# A minibinder against a bacterial polymer-forming cytoskeletal protein

An aspartate in a loop of the target, a bacterial polymer-forming cytoskeletal protein, marked this binding site, setting a negative charge beside a patch of leucine and valine side chains. The binder was a miniprotein of 63 residues. Every structure and effect described here was predicted, and none came from a measurement.

Target sequence: MSSNNNSKNVLNSDVELSGTLRFAGELTFDGKLDGDIHSDGMLNLGDNAVVKGNINVHSITVRGRINGNITAKEKIDIKAKTELFGDIRAPRLVMEEGVTFVGQTEVNPSKVSPTPPPQPRPGESPKPVGSGKPGGF

Starting binder sequence: EEFISFRVRLNFDGGTTIELEPEMPVSEMRRFLRRLERSASSESMRRFYREFLREFRRRLRRR

Structure prediction before any mutation:
């Protein structure tokens, strides 16, 4: 249990709500929610999390029990003992041993942005192609 | 059974912001808030409780 760093951004297991949760930044949610979660940030679901509804975030670490669909713009990471019922969609999916998952999966890594090529020299103009590799300058 | 709906917005240090739009029976909301009053020990949970309670009471007065 990490009590020093990010504990101030935790909604603990005493939270039990129906409705919509939106957040920015990083949130650890360990309570019960019947409804939707929306963010462009990172969601961490704790061991006691129970979510019924749809989750749309940038990235997510999943624990607990989820009934509904998860869409992540970067990654879905599903930890052991998680029970997930519904469809998941992300460019990258990581799943530990011991997960119960029932549903459909769409993992499309073509959304992964390519690493920019290394810049060989600072003297290259942004437009010309010929000055980037050859020894012309 | 009577439902209540309102908006709660919280801003935390470090840039995390939360917006909740609860919609649930009044009886369940009261039970939830009673639980939080007893258990909220971190600064984040106490701040959450205070703002949530304030908005709940405001919504009840407008009924």
């Amino acid at each position: 249990m990490s009590s020093n760093n990010n504990s101030k951004n935790v909604l603990n297991s005493d939270v039990e709500l129906s409705g919509t949760l939106r957040f920015a930044g990083e949130l650890t949610f360990d309570g019960k929610l019947d409804g939707d979660i929306h963010s462009d940030g990172m969601l961490n679901l704790g061991d006691n999390a129970v979510v019924k509804g749809n989750i749309n975030v940038h990235s997510i670490t999943v624990r607990g029990r989820i009934n509904g669909n998860i869409t992540a713009k970067e990654k879905i990471d599903i930890k052991a003992k998680t029970e997930l019922f519904g469809d998941i969609r992300a460019p990258r999916l990581v799943m530990e041993e011991g997960v119960t998952f029932v549903g459909q999966t769409e993992v499309n890594p073509s959304k992964v942005s390519p690493t920019p090529p290394p810049q060989p020299r600072p003297g290259e103009s942004p437009k010309p192609v010929g000055s980037g590799k050859p020894g012309g300058f | 059974e009577e439902f209540i709906s309102f908006r709660v917005r919280l801003n935390f240090d470090g840039g995390t912001t939360i917006e909740l739009e609860p919609e649930m029976p009044v009886s369940e909301m009261r039970r939830f808030l009673r639980r939080l009053e007893r258990s909220a020990s971190s600064e984040s949970m106490r701040r959450f409780y205070r703002e949530f309670l304030r908005e709940f009471r405001r919504r009840l007065r407008r009924r």

That aspartate, target Asp14, met Arg35, Leu36 and Ser39 of the binder's first helix. The binder's third strand ran antiparallel to the target, with binder Thr17, Glu19, Glu21 and Glu23 forming backbone hydrogen bonds to target Ala24, Arg22, Thr20 and Ser18, respectively. Nonpolar side chains from this strand and two helices covered target Leu11, Val15, Leu17, Leu21 and Leu27. All mutations were in the binder, and each mutant was built from and compared with the working design, the best one up to that point.

Mutant 1. Ser42→Asn/Met45→Ile changed a loop serine with no lasting target contact and a second-helix methionine that lay against target Leu11, Asn12 and Val15. Predicted affinity decreased sharply, and the starting design was kept. No reliable binding arrangement emerged. Isoleucine branches close to the backbone and may have lacked the reach of flexible methionine, although the two mutations were not tested separately.

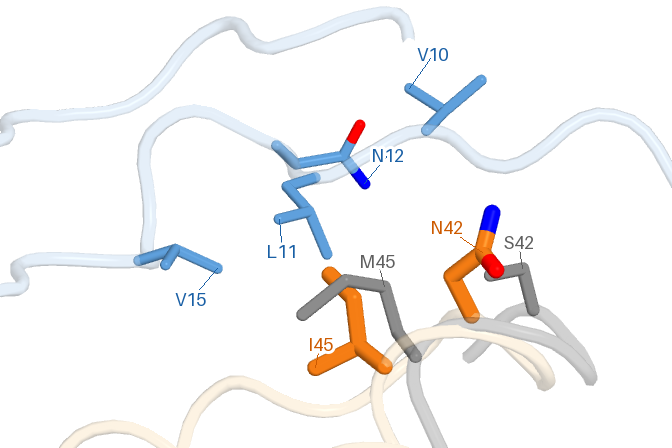
Met45→Ile and Ser42→Asn near target Val10, Leu11, Asn12 and Val15, with old side chains in gray, new ones in orange and target residues in blue. Only one of the repeated predictions is pictured each time, with dashes for its possible hydrogen bonds; only those that persist from model to model count as bonds in the text.

Mutant 2. Glu21→Val/Pro22→Leu altered the third strand, where the glutamate paired with the backbone of target Thr20 and the proline grazed target Leu17, Ser18 and Gly19. The result was a large decrease in predicted affinity, and the binder could not be placed with confidence. Valine can make the same backbone bonds, so the contacts alone did not explain the loss.

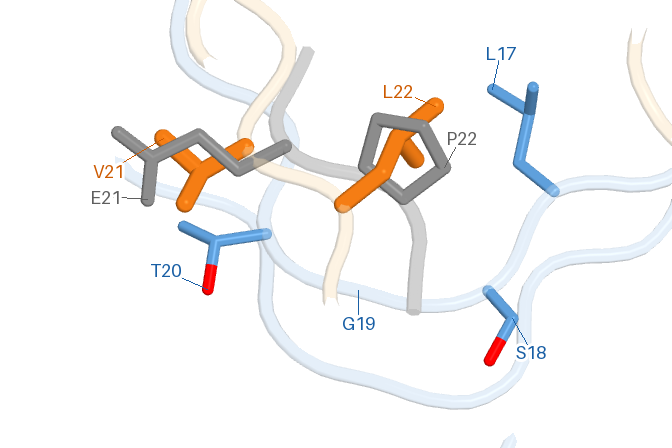
Glu21→Val and Pro22→Leu beside target Leu17, Ser18, Gly19 and Thr20.

Mutant 3. Asp13→Ala/Ser27→Arg replaced a second-strand aspartate that brushed target Lys8 and Asn9, and a first-helix serine with no steady partner on the target. Predicted affinity was essentially unchanged, and neither mutation was kept. The alanine still grazed target Asn9 and the arginine found no partner, suggesting that both positions were peripheral.

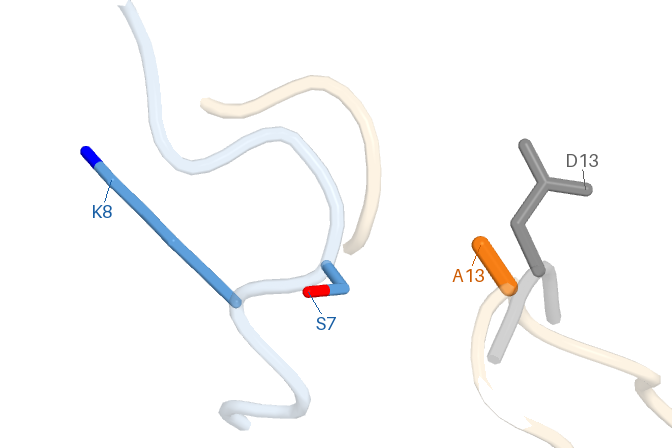
Asp13→Ala near target Ser7 and Lys8.

Mutant 4. In Leu20→Lys/Arg35→Gly, the third-strand leucine had rested on target Leu17 and Leu21, while the helical arginine had hydrogen-bonded to the backbone of target Asp14 and formed a salt bridge with target Glu16. Predicted affinity decreased steeply, leaving no credible complex. A charge in the nonpolar patch could have been responsible, as could glycine, which offers no side chain and tends to loosen helices.

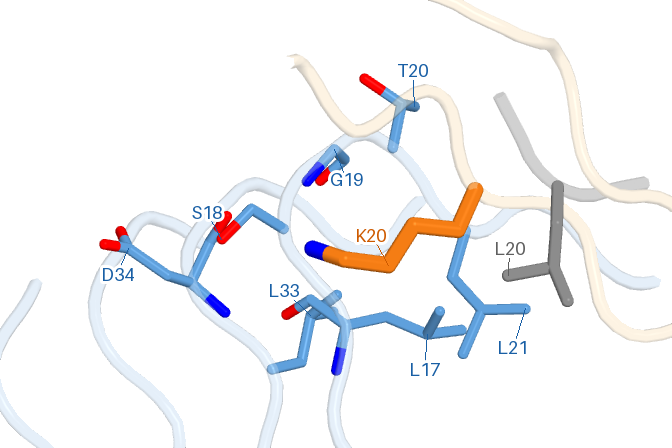
Leu20→Lys, overlaid on the earlier design's pose, near target Leu17, Gly19 and Leu21.

Mutant 5. Thr17→Ser/Met24→Lys changed a threonine paired with the backbone of target Ala24 and, farther along the third strand, a methionine that covered target Leu17. A large decrease in predicted affinity followed, with no dependable placement of the binder. Serine can preserve backbone pairing, so the likelier cause was the charged lysine facing a leucine.

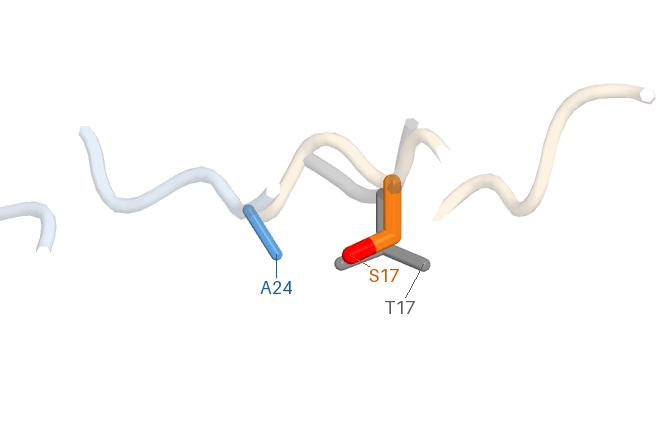
Thr17→Ser opposite target Ala24.

Mutant 6. Thr16→Val/Thr17→Glu replaced adjacent strand threonines. The first had hydrogen-bonded to target Asn9 and the backbone of target Glu26, and the second had paired with target Ala24. Predicted affinity decreased greatly. The glutamate kept the backbone pairing, whereas the valine leaned on target Asn9 without either hydrogen bond. Valine has threonine's shape but no hydroxyl, so leaving that asparagine without its polar partner plausibly mattered, though the new charge may also have contributed.

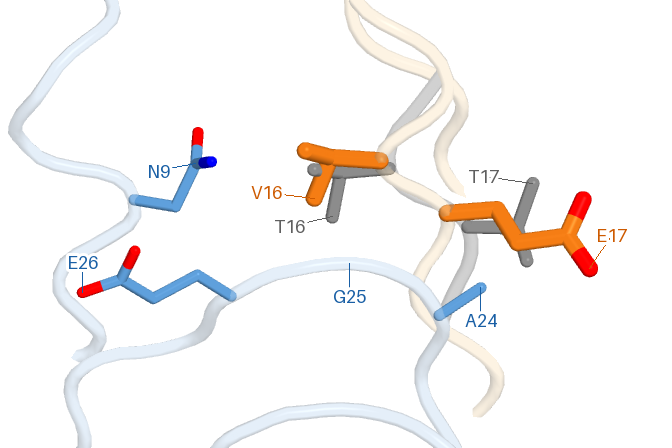
Thr16→Val and Thr17→Glu with target Asn9, Ala24, Gly25 and Glu26.

Mutant 7. Ser42→Asn/Phe48→Leu involved the loop serine, which had no regular contact, and a second-helix phenylalanine that pressed on target Leu11. Predicted affinity increased, and this became the working design. The asparagine lightly touched target Val10 and Asn12, and the leucine skimmed target Leu11 and Val15. Such faint contacts did not explain the gain, but the tolerance of asparagine here pointed to Met45→Ile as the problem in mutant 1.

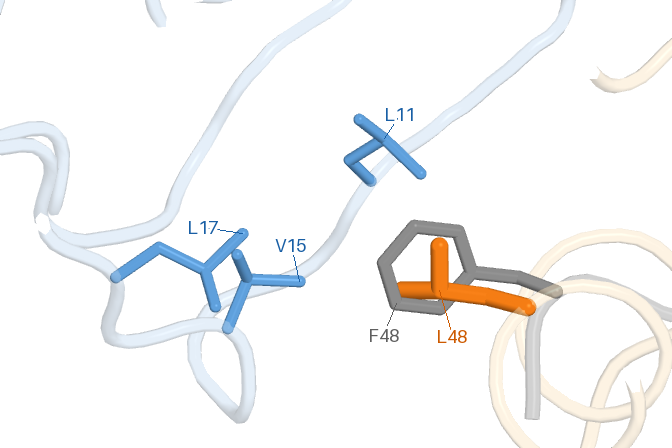
Phe48→Leu near target Leu11, Val15 and Leu17.

Mutant 8. Phe12→Leu/Thr17→Ser exchanged a second-strand phenylalanine that just reached target Asn9 and the threonine paired with target Ala24. Predicted affinity held about level, so the working design stayed. The leucine settled against target Asn9, and the serine retained the backbone bond. Binder position 17 seemed to work mainly through its backbone, which strengthened the case against Met24→Lys in mutant 5.

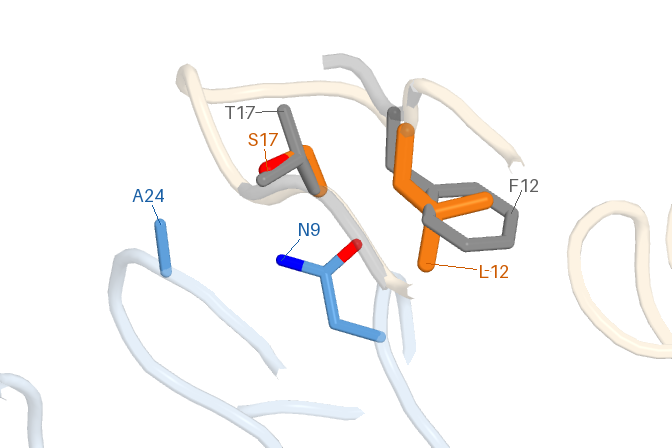
Thr17→Ser and Phe12→Leu with target Asn9 and Ala24.

Mutant 9. Met24→Lys/Phe32→Leu changed the strand methionine over target Leu17 and a first-helix phenylalanine against target Val15 and Leu17. Predicted affinity decreased sharply, and the complex became too uncertain to interpret. Both mutants carrying lysine at binder position 24 had now fared badly, consistent with a need for nonpolar cover there. The effect of Phe32→Leu could not be separated out.

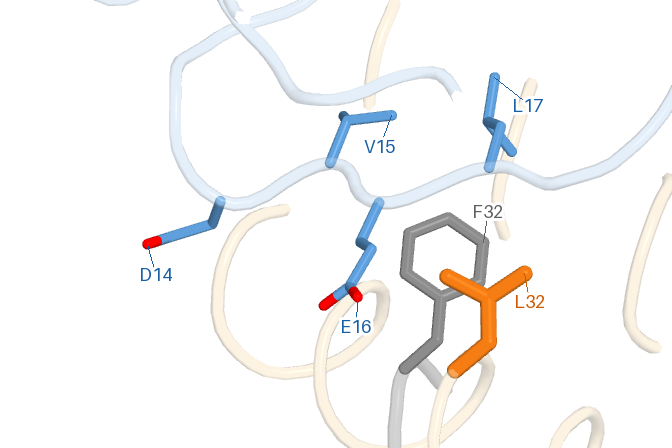
Phe32→Leu beside target Asp14, Val15, Glu16 and Leu17.

Mutant 10. Glu19→Tyr/Phe32→Asp replaced the strand glutamate paired with target Arg22 and the same phenylalanine on target Val15 and Leu17. There was a large decrease in predicted affinity, and no trustworthy pose. Aspartate would have brought a charge close to nonpolar side chains and to the like charge of target Glu16, a plausible penalty, although the tyrosine could not be cleared.

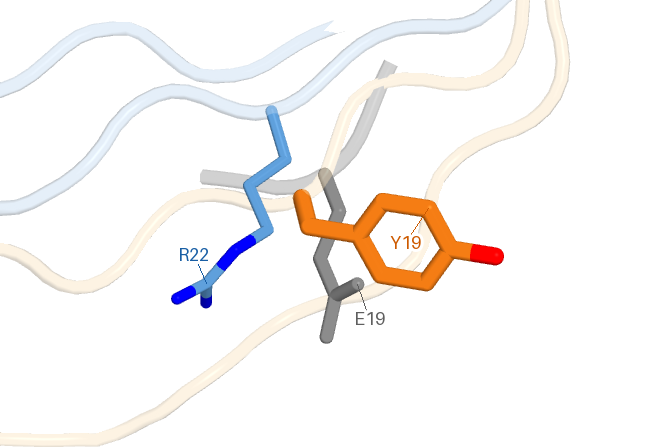
Glu19→Tyr opposite target Arg22.

Mutant 11. In Thr16→Met/Leu20→Asn, the threonine had hydrogen-bonded to target Asn9 and Glu26, and the leucine had nestled against target Leu17 and Leu21. Predicted affinity decreased heavily, with no well-defined complex. Either mismatch might have sufficed, since a nonpolar side chain took a hydrogen-bonding position while a polar one entered the leucine patch.

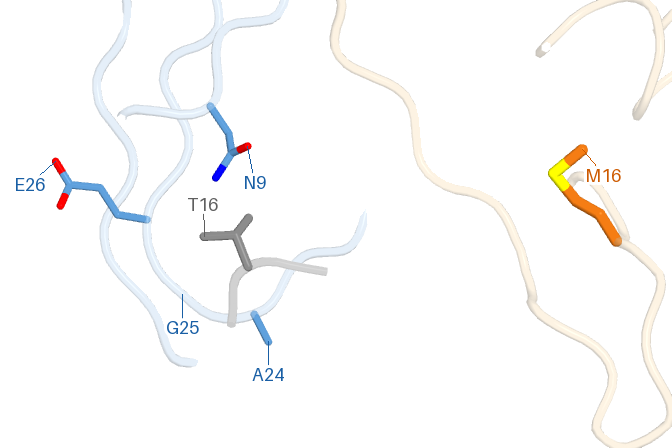
Thr16→Met, overlaid on the earlier design's pose, with target Asn9, Ala24, Gly25 and Glu26.

Mutant 12. Ile18→Ala/Pro22→Tyr altered a strand isoleucine that contacted target Leu11 and Leu27, along with the proline that skirted target Leu17, Ser18 and Gly19. The decrease in predicted affinity was large, and the binder's position was unresolved. Alanine may have left a hydrophobic gap. Alternatively, as was possible in mutant 2, the strand may have needed proline's restricted backbone.

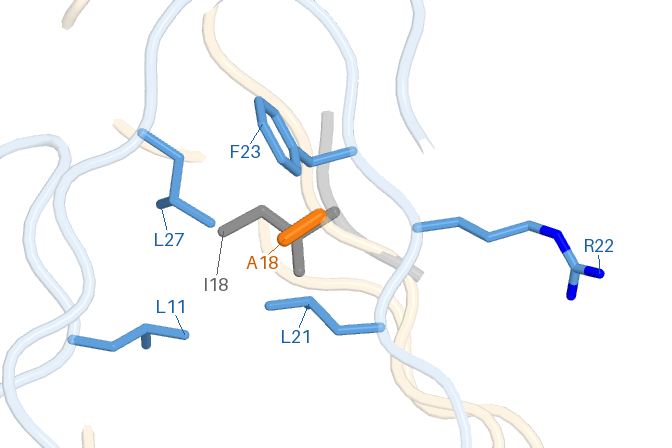
Ile18→Ala among target Leu11, Leu21, Phe23 and Leu27.

Mutant 13. Glu21→Asp/Arg35→Glu shortened the residue paired with target Thr20 and reversed the charge of the arginine that lay on target Asp14 and formed a salt bridge with target Glu16. Predicted affinity decreased drastically, and no convincing arrangement was found. Glutamate was probably repelled by those acidic target residues, and aspartate's poor fit to strands may have added to the cost.

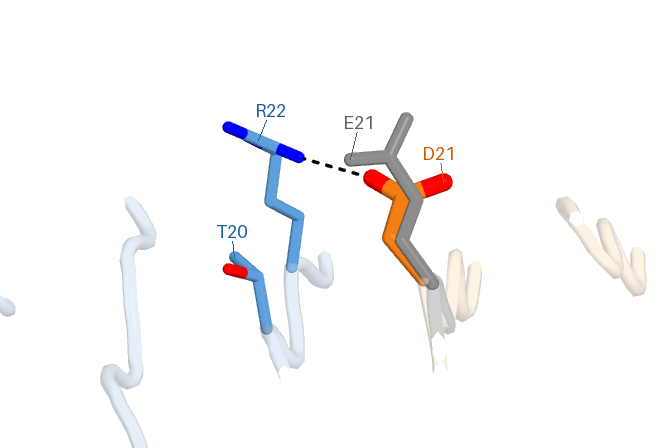
Glu21→Asp near target Thr20 and Arg22.

Mutant 14. Phe12→Met/Ser44→Ile changed the second-strand phenylalanine that grazed target Asn9 and a second-helix serine that, in the working design, brushed target Asn9 and Val10. Predicted affinity increased, and both mutations were carried forward. The methionine fitted against target Asn9 and Leu27, while the isoleucine only skimmed target Lys8, Asn9 and Val10. Elsewhere, the backbone of binder Asp13 gained a hydrogen bond to target Asn9, and binder Ile18 reached target Phe23. A flexible chain may have suited this corner better than a rigid ring, but neither mutation could be credited alone.

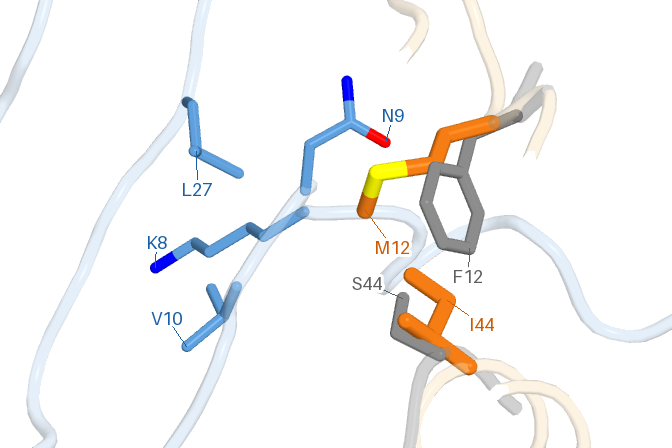
Phe12→Met and Ser44→Ile with target Lys8, Asn9, Val10 and Leu27.

Mutant 15. Thr16→Asp/Phe32→Leu replaced the threonine bonded to target Asn9 and Glu26 and the phenylalanine lying across target Val15, Glu16 and Leu17. An increase in predicted affinity made this the working design. The aspartate kept a hydrogen bond to target Asn9 and traded the bond to target Glu26 for contact with target Ala24 and Gly25. The leucine still met target Val15 and Glu16. Binder Thr17 and Arg35 gained hydrogen bonds to the target backbone, and binder Glu19 closed on target Arg22, while binder Met12, Asp13 and Ile18 lost contacts with target Leu27, Asn9 and Leu11, respectively. The gain may have reflected this broader resettling.

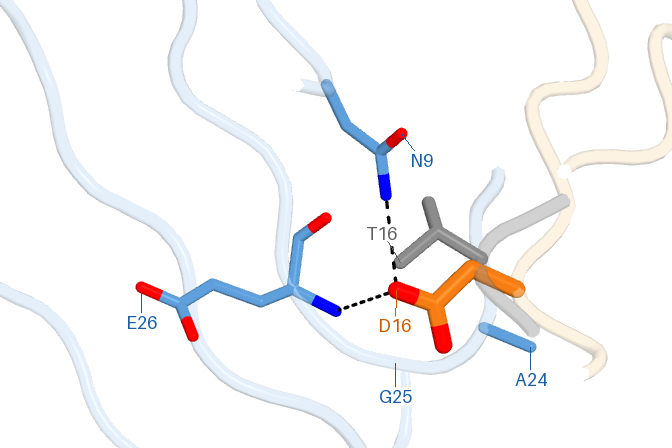
Thr16→Asp with target Asn9, Ala24, Gly25 and Glu26.

Mutant 16. Ser39→Gly/Leu53→Met changed a first-helix serine hydrogen-bonded to target Asp14 and a second-helix leucine with no persistent target contact. Predicted affinity barely moved, and the pair was not adopted. Glycine lost the hydrogen bond and only grazed target Asp14, while methionine stayed clear of the target. The bond was apparently worth little, perhaps because water could replace it.

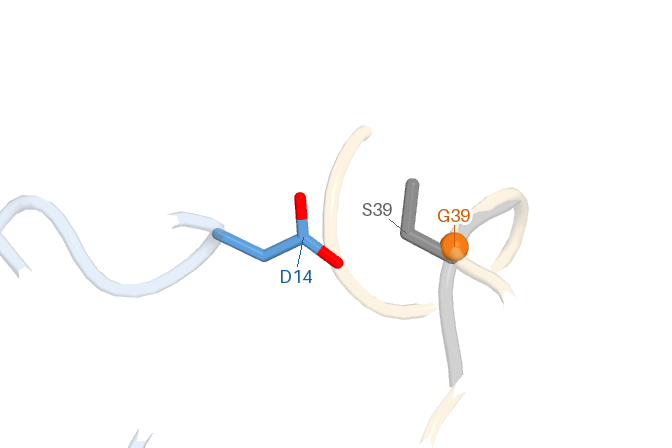
Ser39→Gly beside target Asp14.

Mutant 17. In Ile18→Leu/Pro22→Thr, the isoleucine had rested on target Leu27 and the proline had lightly touched target Leu17, Ser18 and Gly19. Predicted affinity decreased steeply. The leucine shifted to target Leu11 and Leu21, and the threonine bonded to the backbone of target Ser18. Despite some gains elsewhere, binder Asp16 and Thr17 each lost a hydrogen bond, to target Asn9 and Ala24 respectively, and binder Glu19 no longer leaned on target Arg22. Losing either isoleucine's shape or proline's constraint may have unseated the strand, at a cost the new contacts did not repay.

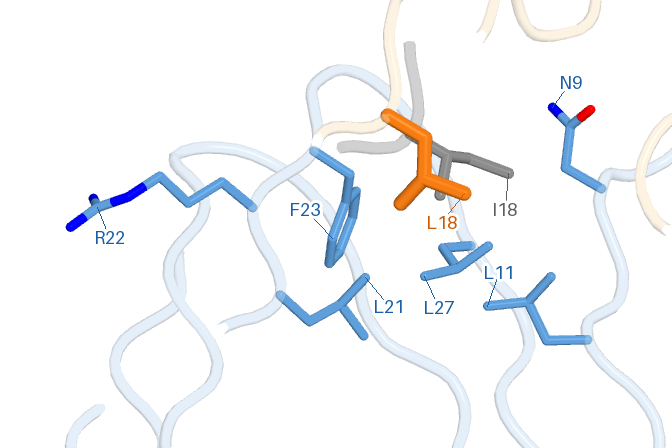
Ile18→Leu among target Asn9, Leu11, Leu21, Phe23 and Leu27.

Mutant 18. Asp13→Ala/Ser39→Gly removed an aspartate that by now had no stable target contact and the serine bonded to target Asp14. Predicted affinity was about the same, and the working design was retained. Alanine made no lasting contact and glycine scarcely reached target Asp14. Together with mutants 3 and 16, this suggested that both original side chains were dispensable.

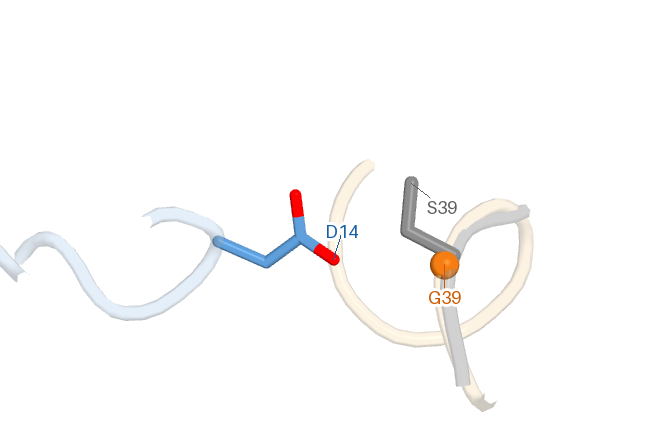
Ser39→Gly next to target Asp14.

Mutant 19. Glu19→Ala/Arg35→Leu replaced the glutamate that paired with and lay against target Arg22, and the arginine that held the backbone of target Asp14 and the charge of target Glu16. Predicted affinity decreased, and the mutant was set aside. Alanine kept only the backbone pairing, and leucine merely brushed the acidic residues. Binder Pro22 and Phe52 gained contact with target Leu17, while binder Asp16 drew away from target Ala24. The lost salt bridge was a likely cause, in line with mutants 4 and 13, though trimming the glutamate may have mattered too.

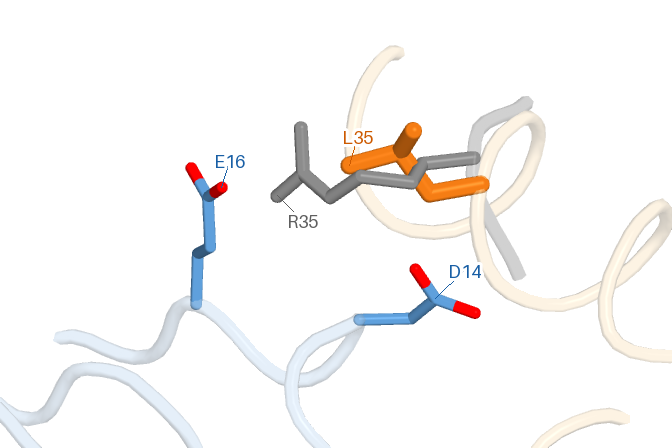
Arg35→Leu with target Asp14 and Glu16.

The best design overall was mutant 15, which carried Phe12→Met/Thr16→Asp/Phe32→Leu/Ser42→Asn/Ser44→Ile/Phe48→Leu. Its predicted affinity had increased greatly over the start, and its interface was modelled with confidence.

Final binder sequence: EEFISFRVRLNMDGGDTIELEPEMPVSEMRRLLRRLERSASNEIMRRLYREFLREFRRRLRRR

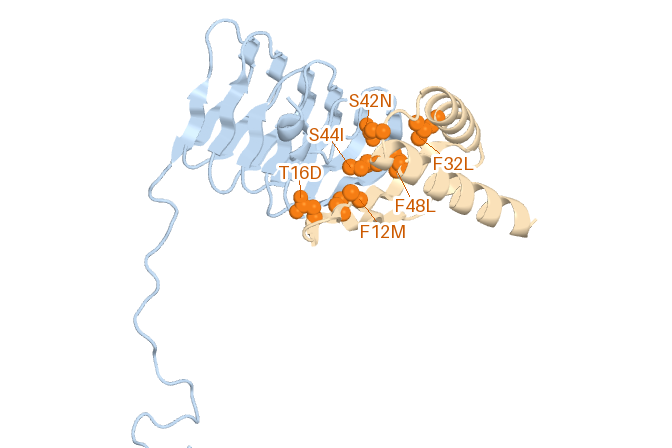
The whole final complex, with the target in pale blue, the binder in pale orange and side chains that differ from the start as orange spheres.

The predictions favored a binder that paired a strand with the target from Ser18 to Ala24 and covered the adjoining nonpolar patch. Because mutations came in pairs, the preferences at single positions remained inferences. The cover came from binder Ile18 on target Leu27, binder Leu20 on target Leu11, Leu17 and Leu21, binder Met24 on target Leu17, and binder Met45 on target Leu11 and Val15. Around it, the favored binder residues were a small hydrogen-bonding side chain at 16 for target Asn9, arginine at 35 for target Asp14 and Glu16, and proline at 22. Binder positions 12, 32 and 48 accepted methionine or leucine in place of an aromatic ring (methionine at 12 and leucine at the others in the best design), while 13, 27, 39 and 53 tolerated the changes tried.

The predictions argued against charged or polar side chains at binder positions 20, 24 and 32, and against nonpolar ones at 16. They also disfavored reshaping binder Ile18 or Met45, replacing binder Pro22, and removing the positive charge that faced target Asp14 and Glu16.